Client: The target is a nuclear transport factor 2 family protein from Myxococcaceae.

Target sequence: MRDRAALAQLPKAKPEDVKSQDAILKALYDVISGPAGTPRDWQRFRSLFYPGAQLIPLVKPPGATTVGARPITPDDYVTWGQESTATHGFFEKEIARQSHAFGALVQVMSTYEARGTQDGPLIAKGVNSIQLFNDGQRWWVMNIFWIDENTAGLKVPKDLTQK

Starting minibinder: MIFDAWLMNAEEAKKYFEEIEKDIEEIVATAVVHGNKKYYVVYVSLKKKDDDMYRRIDLRFEDKEEFEKVKKYAIEKGYIKEKQ

This is the structural model for those sequences.
């Protein structure tokens, strides 16, 4: 009952975006990417996430010496994204993926690169730890937990950069 | 994913600038309008280092007065160049 009401309030997903693990991950990277000033399809973005989904960057707050976690919602990300991409380009792509599954549960280590322009220098490289599940009807993103190299103080290891 | 936006007050932002001063490449202070709301953001771009990638950090302010204090401080310190 509660899940049905929350699901009814989400934007409807495109079937092509949520038909497979590959499709939903491609849609995720695709929907957030674009040049400065081009509005992203934030309804499409929201449609990928299950109600109660969390986005959790591992970050060092300004002045901190240790890494912390900062759980936010998909709506929080949209608010920031609308603001940030109005003045800055952002292009994120997956360069490597490792997946582990147990039934409907899938955990993905998705290694990413991000740039401000399609051919420009890297602005970030890191790992998105993504939990996906299939509810019998479609694939869903339940959380994205991530860290970049600058925050980690480490390069992404070679075994996470191999396809 | 990137989500490097931090809610700040003026004191926190000034302390941060002092910590990163030699690494500041550019600071842009602006008001951004989304619908009927106005948001106050300071974009901090840090200089590239050898193996480091270009980094940008967004400082957000709920209070316009705190934002203006930070903008004024950044101009006074030369992090933001204003036309005379």
């Amino acid at each position: 009952m509660r899940d049905r009401a929350a699901l009814a309030q989400l934007p409807k997903a495109k079937p092509e975006d949520v038909k497979s693990q590959d499709a939903i991950l491609k849609a995720l990277y695709d929907v957030i990417s674009g040049p400065a000033g081009t509005p992203r399809d934030w309804q499409r973005f929201r449609s990928l996430f299950y109600p109660g989904a969390q986005l959790i960057p591992l970050v060092k707050p300004p002045g901190a010496t240790t890494v912390g976690a900062r759980p936010i919602t998909p709506d929080d990300y949209v608010t920031w994204g609308q603001e940030s991409t109005a003045t800055h380009g952002f292009f994120e792509k997956e360069i490597a993926r490792q997946s582990h599954a147990f039934g409907a549960l899938v955990q993905v280590m998705s290694t990413y690169e991000a740039r401000g322009t399609q051919d420009g220098p890297l602005i970030a490289k890191g790992v998105n730890s993504i939990q996906l599940f299939n509810d019998g009807q479609r694939w869903w993103v339940m959380n994205i937990f991530w860290i970049d190299e600058n925050t980690a103080g480490l390069k992404v290891p070679k075994d996470l950069t191999q396809k | 994913m990137i989500f490097d936006a931090w809610l700040m007050n003026a004191e926190e932002a000034k302390k941060y600038f002092e910590e990163i001063e030699k690494d500041i490449e550019e600071i842009v202070a602006t008001a951004v309008v989304h619908g009927n709301k106005k948001y106050y953001v300071v974009y901090v771009s840090l200089k590239k280092k050898d193996d480091d990638m270009y980094r940008r950090i967004d400082l957000r302010f709920e209070d316009k007065e705190e934002f203006e204090k930070v903008k004024k401080y950044a101009i006074e310190k030369g992090y933001i160049k204003e036309k005379q």

Consultant: All structures and changes in binding here come from computer predictions of the interface, not from measurements.

Client: What does Asp52Ser do to the binder?

Consultant: It ranks about the same. Neither side chain makes a lasting contact with the target from this loop, which probably explains why the charge matters so little. The starting design remains the template, the best design so far, on which the next edit is made.

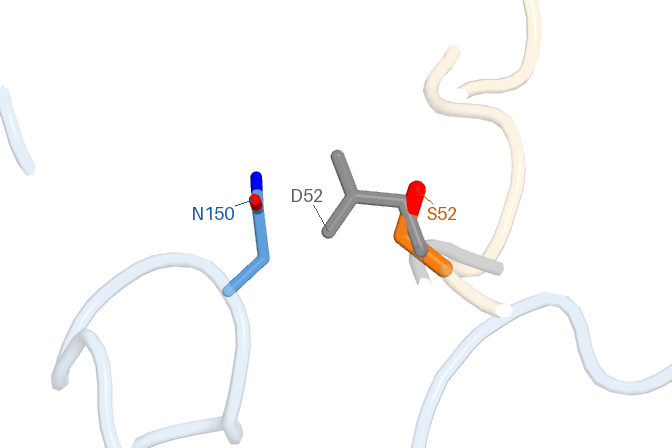
Asp52Ser near the target's Asn150, with the old side chain in gray, the new one in orange and target residues in blue. Each close-up shows one of several predicted models, with close polar atoms joined by dashes; a bond that most other predictions lack is treated as absent in the text.

Client: What about Phe3Val, Ala5Leu and Arg55Lys together?

Consultant: That step ranks worse and is dropped. In the template, Phe3 nestles among the target's Arg70, Ile72, Tyr77, Trp80 and Trp146. The backbone of Ala5 hydrogen-bonds to the target's Arg70, and Arg55 lies against its Asn150. The variant has no reliable placement on the target. A small valine might underfill that largely aromatic site, but the three edits cannot be judged separately.

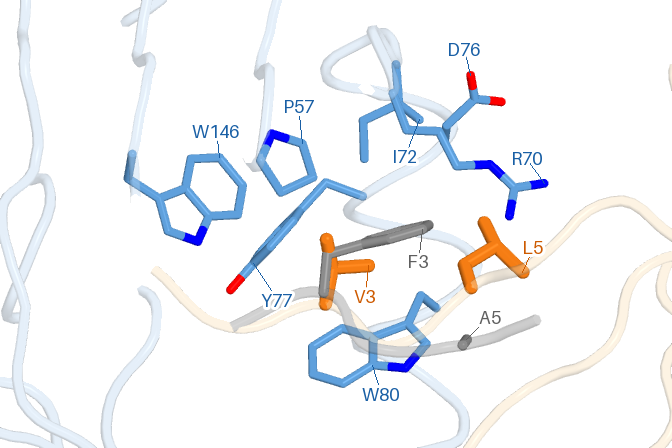
Phe3Val and Ala5Leu, with target residues including Arg70, Ile72, Tyr77, Trp80 and Trp146.

Client: And Trp6Ala?

Consultant: It ranks worse, with no dependable bound arrangement. Trp6, on the binder's first strand, covers the target's Val59, Pro61, Pro62 and Arg70. Prolines make good partners for a flat ring, and a methyl group presumably cannot replace that surface.

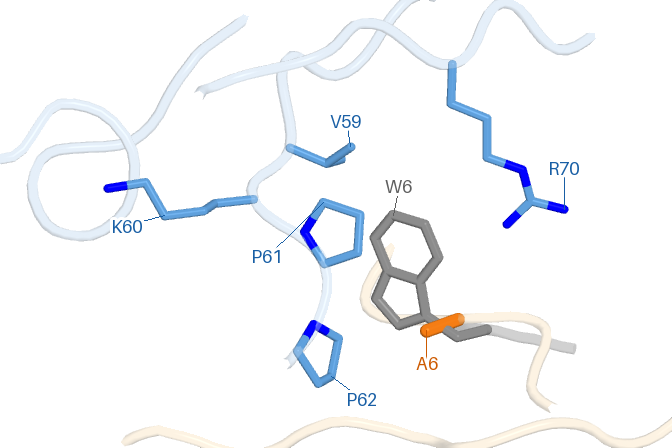
Trp6Ala beside the target's Val59, Lys60, Pro61, Pro62 and Arg70.

Client: How does Asp4Glu fare?

Consultant: Worse than the template, and its position on the target becomes uncertain. The binder's Asp4, in the opening loop, only grazes the target's Trp80. That faint contact does not explain why a slightly longer acid ranks lower. Asp4 stays.

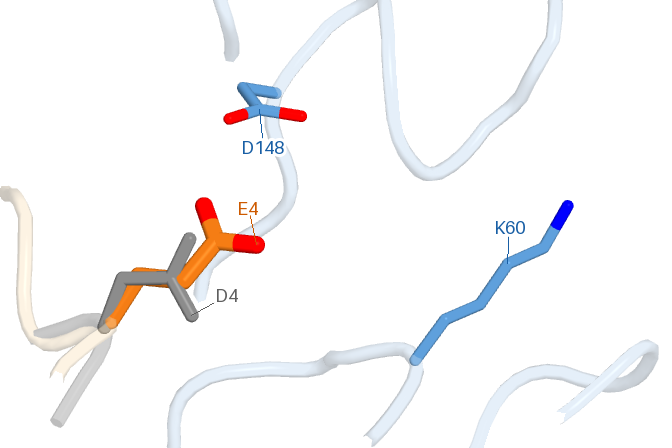
Asp4Glu with the target's Lys60 and Asp148.

Client: What happens with Trp6Gln?

Consultant: The design ranks worse, and the prediction settles on no clear complex. Glutamine is longer than alanine, but it is flexible and polar, and likely a poor substitute for a ring against the target's valine and prolines.

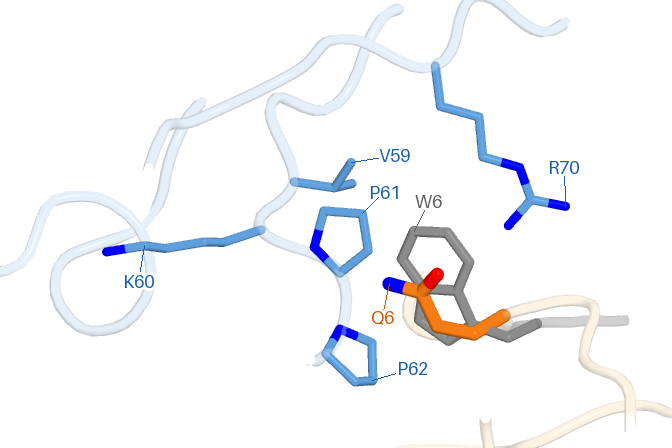
Trp6Gln beside the target's loop from Val59 to Pro62, and Arg70.

Client: And Trp6Glu?

Consultant: This also ranks worse, again without a trustworthy placement. An acid could in principle pair with the target's Arg70, but nothing shows that it does. These substitutions suggest that the patch needs broad nonpolar coverage, so the template keeps Trp6.

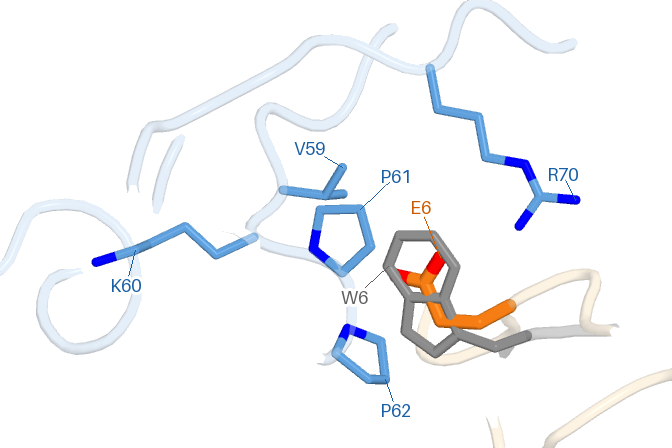
Trp6Glu with the target's Val59, Lys60, Pro61, Pro62 and Arg70.

Client: What does reversing a charge with Arg56Glu do?

Consultant: The ranking holds about level. Arg56, on the binder's fourth strand, hydrogen-bonds to the target's Ser84 and His88 and rests against the latter, whereas glutamate only brushes His88. Meanwhile, the binder's Tyr54 gains a backbone hydrogen bond with the target's Leu122. That may compensate, or the arginine's bonds may be worth little. The template is unchanged.

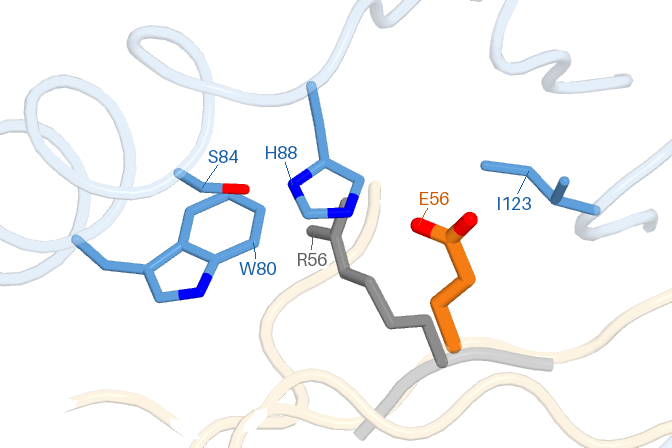
Arg56Glu among the target's Trp80, Ser84, His88 and Ile123.

Client: How about its neighbor, with Arg55Asn?

Consultant: That ranks worse, and the binder can no longer be placed with confidence. Arg55 lies along the target's Asn150, which a shorter side chain may fail to reach. One contact is a thin explanation, though, and the edit is set aside.

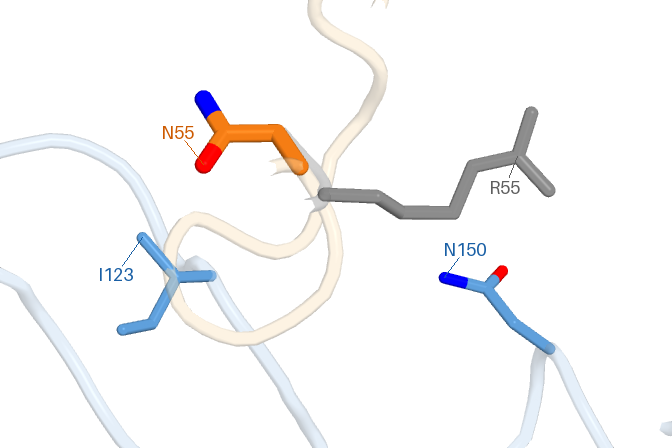
Arg55Asn, laid onto the earlier design's pose, with the target's Ile123 and Asn150.

Client: What comes of Tyr43Phe?

Consultant: It ranks better and becomes the template. On the binder's third strand, Tyr43 hydrogen-bonds to the target's Thr87 and touches its His88. Phenylalanine loses the hydroxyl but sits against both. Nearby, the binder's Tyr54 meets the target's Pro121 and forms a backbone bond with its Leu122. The binder's Arg56 trades its bonds to Ser84 and His88 for one to the target's Gly89 backbone. The plain ring may let this region settle more snugly.

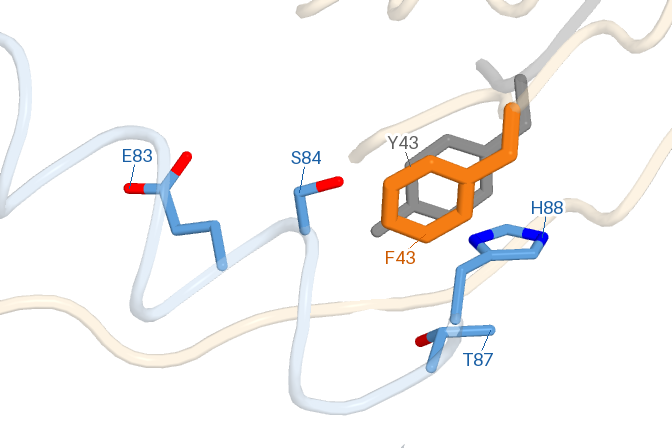
Tyr43Phe facing the target's Glu83, Ser84, Thr87 and His88.

Client: And His34Val?

Consultant: The ranking improves, so the edit is carried forward. His34, on the binder's second strand, only skims the target's Gln82 and Glu83 in this template, while valine makes firmer contact with both. Valine suits strands, and its compact shape plausibly fits better against this helix. The gain comes even though the binder's Arg60 loses touch with the target's Trp80.

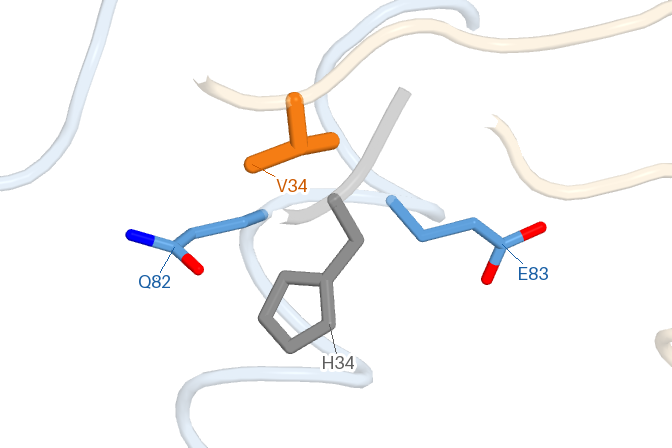
His34Val with the target's Gln82 and Glu83, the old binder laid onto the new pose.

Client: What about Trp6Phe, Met8Leu and Asp52Glu in one step?

Consultant: Together they rank about the same and are not kept. The binder's Phe6 still covers the target's Val59, Pro61 and Pro62, though not its Arg70. Leu8 meets the target's Pro62 as methionine does, and Glu52 remains at the fringe, near its Pro121. A smaller aromatic ring thus seems tolerated at position 6, although the edits could mask one another.

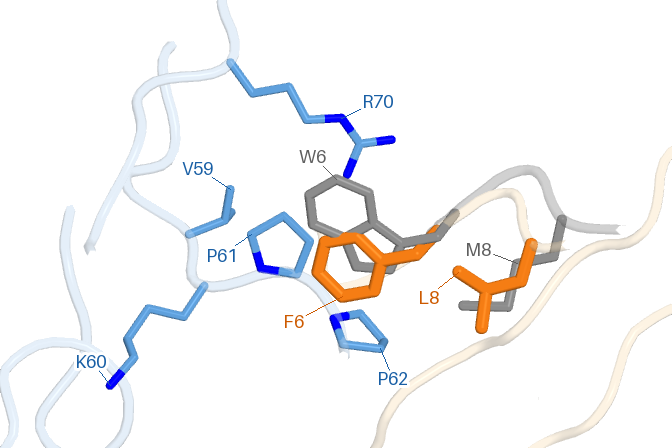
Trp6Phe and Met8Leu by the target's Val59, Lys60, Pro61, Pro62 and Arg70.

Client: And Ile2Met, Trp6Phe and Asp58Glu?

Consultant: This combination ranks better, and all three enter the template. Like isoleucine, the binder's Met2 sits among the target's Trp80, Phe90 and Ile123. It loses contact with Ala124 there, and its backbone bonds to the target's Tyr77. Phe6 again covers the valine and prolines. On the fourth strand, Glu58 lacks the aspartate's hydrogen bond to the target's Trp80 in this prediction and stays near the like-charged Glu83. Flexible methionine may fit its pocket more comfortably, but no single edit can take the credit.

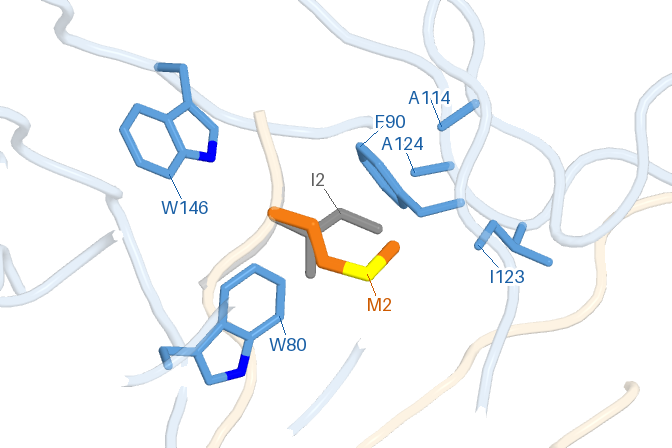
Ile2Met among the target's Trp80, Phe90, Ala114, Ile123, Ala124 and Trp146.

Client: What does Met53Ile do?

Consultant: It ranks better and is adopted. Both side chains lie against the target's Leu122, Ile123 and Ala124, so the direct contacts do not explain the gain. The binder's Asp51 does form a new salt bridge with the target's Lys155. One possibility is that the stiffer, branched isoleucine steadies the loop they share.

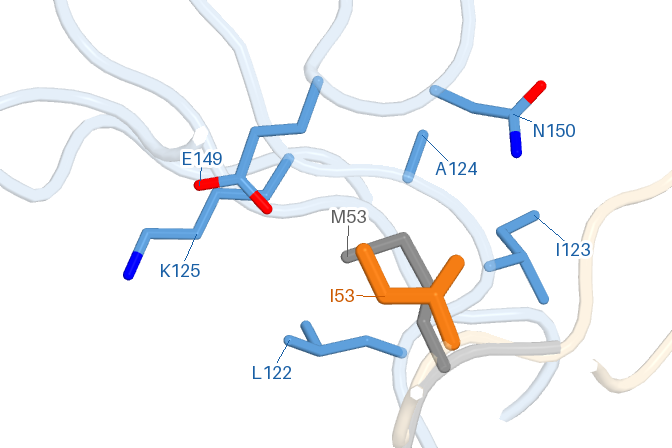
Met53Ile beside the target's Leu122 to Lys125, Glu149 and Asn150.

Client: How do Met1Phe, Arg56Met and Glu58Lys fare together?

Consultant: They rank far worse and are discarded. The binder's Met1 sits against the target's Tyr77, Ile144 and Trp146, and its backbone hydrogen-bonds to the target's Glu92, Tyr112, Asn128 and Trp146. Phenylalanine reaches further, to Leu28, Ile32 and Leu55, but loses the bonds to Tyr112 and Asn128. Behind it, Met2 leaves the target's Trp80, and Phe3 leaves its Pro57 and Arg70.

Met56 keeps contact with the target's His88 but gives up Ile123 and the Gly89 bond. Lys58 gains a salt bridge with the target's Glu83 and a hydrogen bond to its Ser84. The bulky ring may push the binder's tip out of position, though any of the edits could contribute. Added contacts evidently do not guarantee stronger predicted binding.

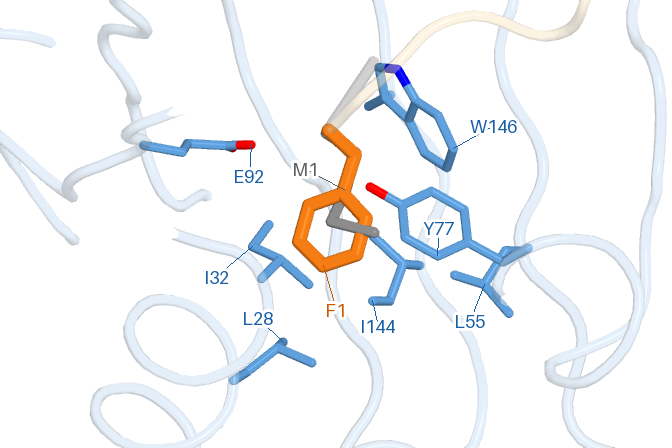
Met1Phe among the target's Leu28, Ile32, Leu55, Tyr77, Glu92, Ile144 and Trp146.

Client: What about Asp4Gln?

Consultant: The ranking is essentially unchanged, so Asp4 stays. In this template it sits near the target's Asp148, a like charge. Glutamine removes that pairing but only grazes the target's Leu58, Val59, Asp148 and Thr151. Since glutamine is as long as glutamate, the earlier loss may reflect charge and reach combined, although the templates differ.

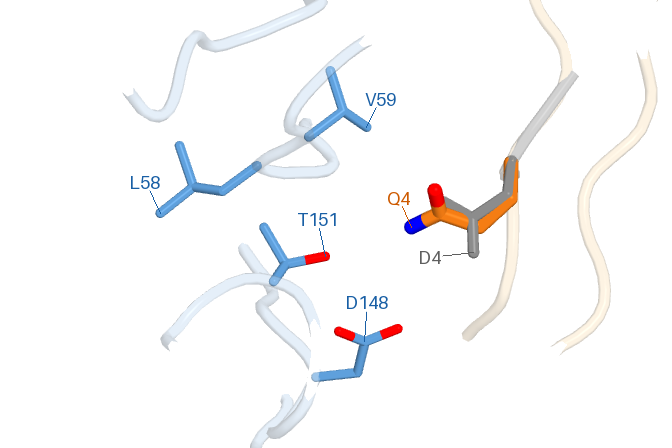
Asp4Gln near the target's Leu58, Val59, Asp148 and Thr151.

Client: And Tyr39Arg?

Consultant: It ranks better and is kept. Tyr39, on the binder's third strand, leans against the target's Glu83. Arginine preserves that contact and adds a salt bridge, the likely source of the gain. The binder's Arg55 also picks up a hydrogen bond to the target's Thr151.

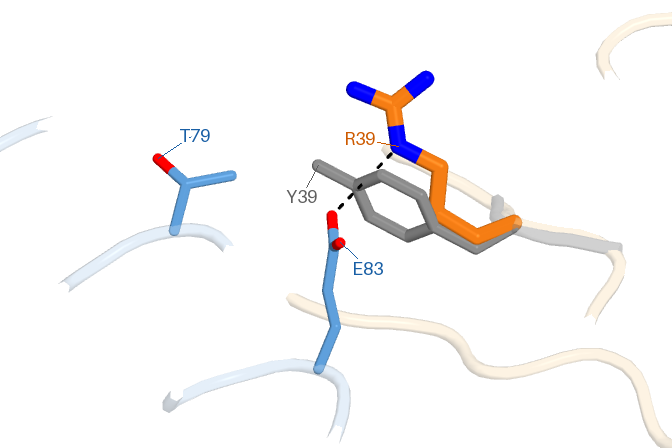
Tyr39Arg with the target's Thr79 and Glu83.

Client: Which design comes out best overall?

Consultant: The one carrying Ile2Met, Trp6Phe, His34Val, Tyr39Arg, Tyr43Phe, Met53Ile and Asp58Glu. It ranks far better than the start, and its interface is predicted with confidence.

Final sequence: MMFDAFLMNAEEAKKYFEEIEKDIEEIVATAVVVGNKKRYVVFVSLKKKDDDIYRRIELRFEDKEEFEKVKKYAIEKGYIKEKQ

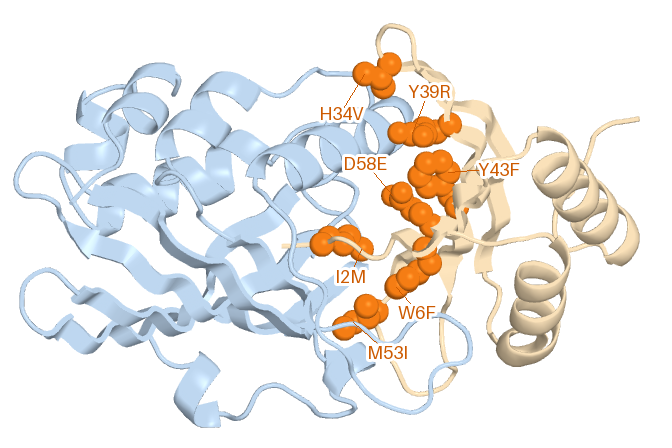
The whole final complex, with the target in pale blue, the binder in pale orange and side chains that differ from the start as orange spheres.

Client: So what does this target want from a binder?

Consultant: The predictions favor a nonpolar tip tucked among the target's aromatic residues. That means Met1 with its backbone bonds intact, methionine or isoleucine at position 2, and Phe3 against the target's Tyr77, Trp80 and Trp146, although those positions change only in combined steps. Position 6 needs an aromatic ring over the target's Pro61 and Pro62.

Along the binder's strands, they favor compact Val34 by the target's Gln82, Phe43 against its His88, and positive charge facing its Glu83, supplied by Arg39 and Arg60. In the binder's loop, Ile53 suits the target's nonpolar Leu122 and Ile123, while position 52 appears permissive.

They argue against alanine, glutamine or glutamate at position 6, glutamate at 4 and asparagine in place of Arg55. More tentatively, they discourage shrinking Phe3 or enlarging Met1.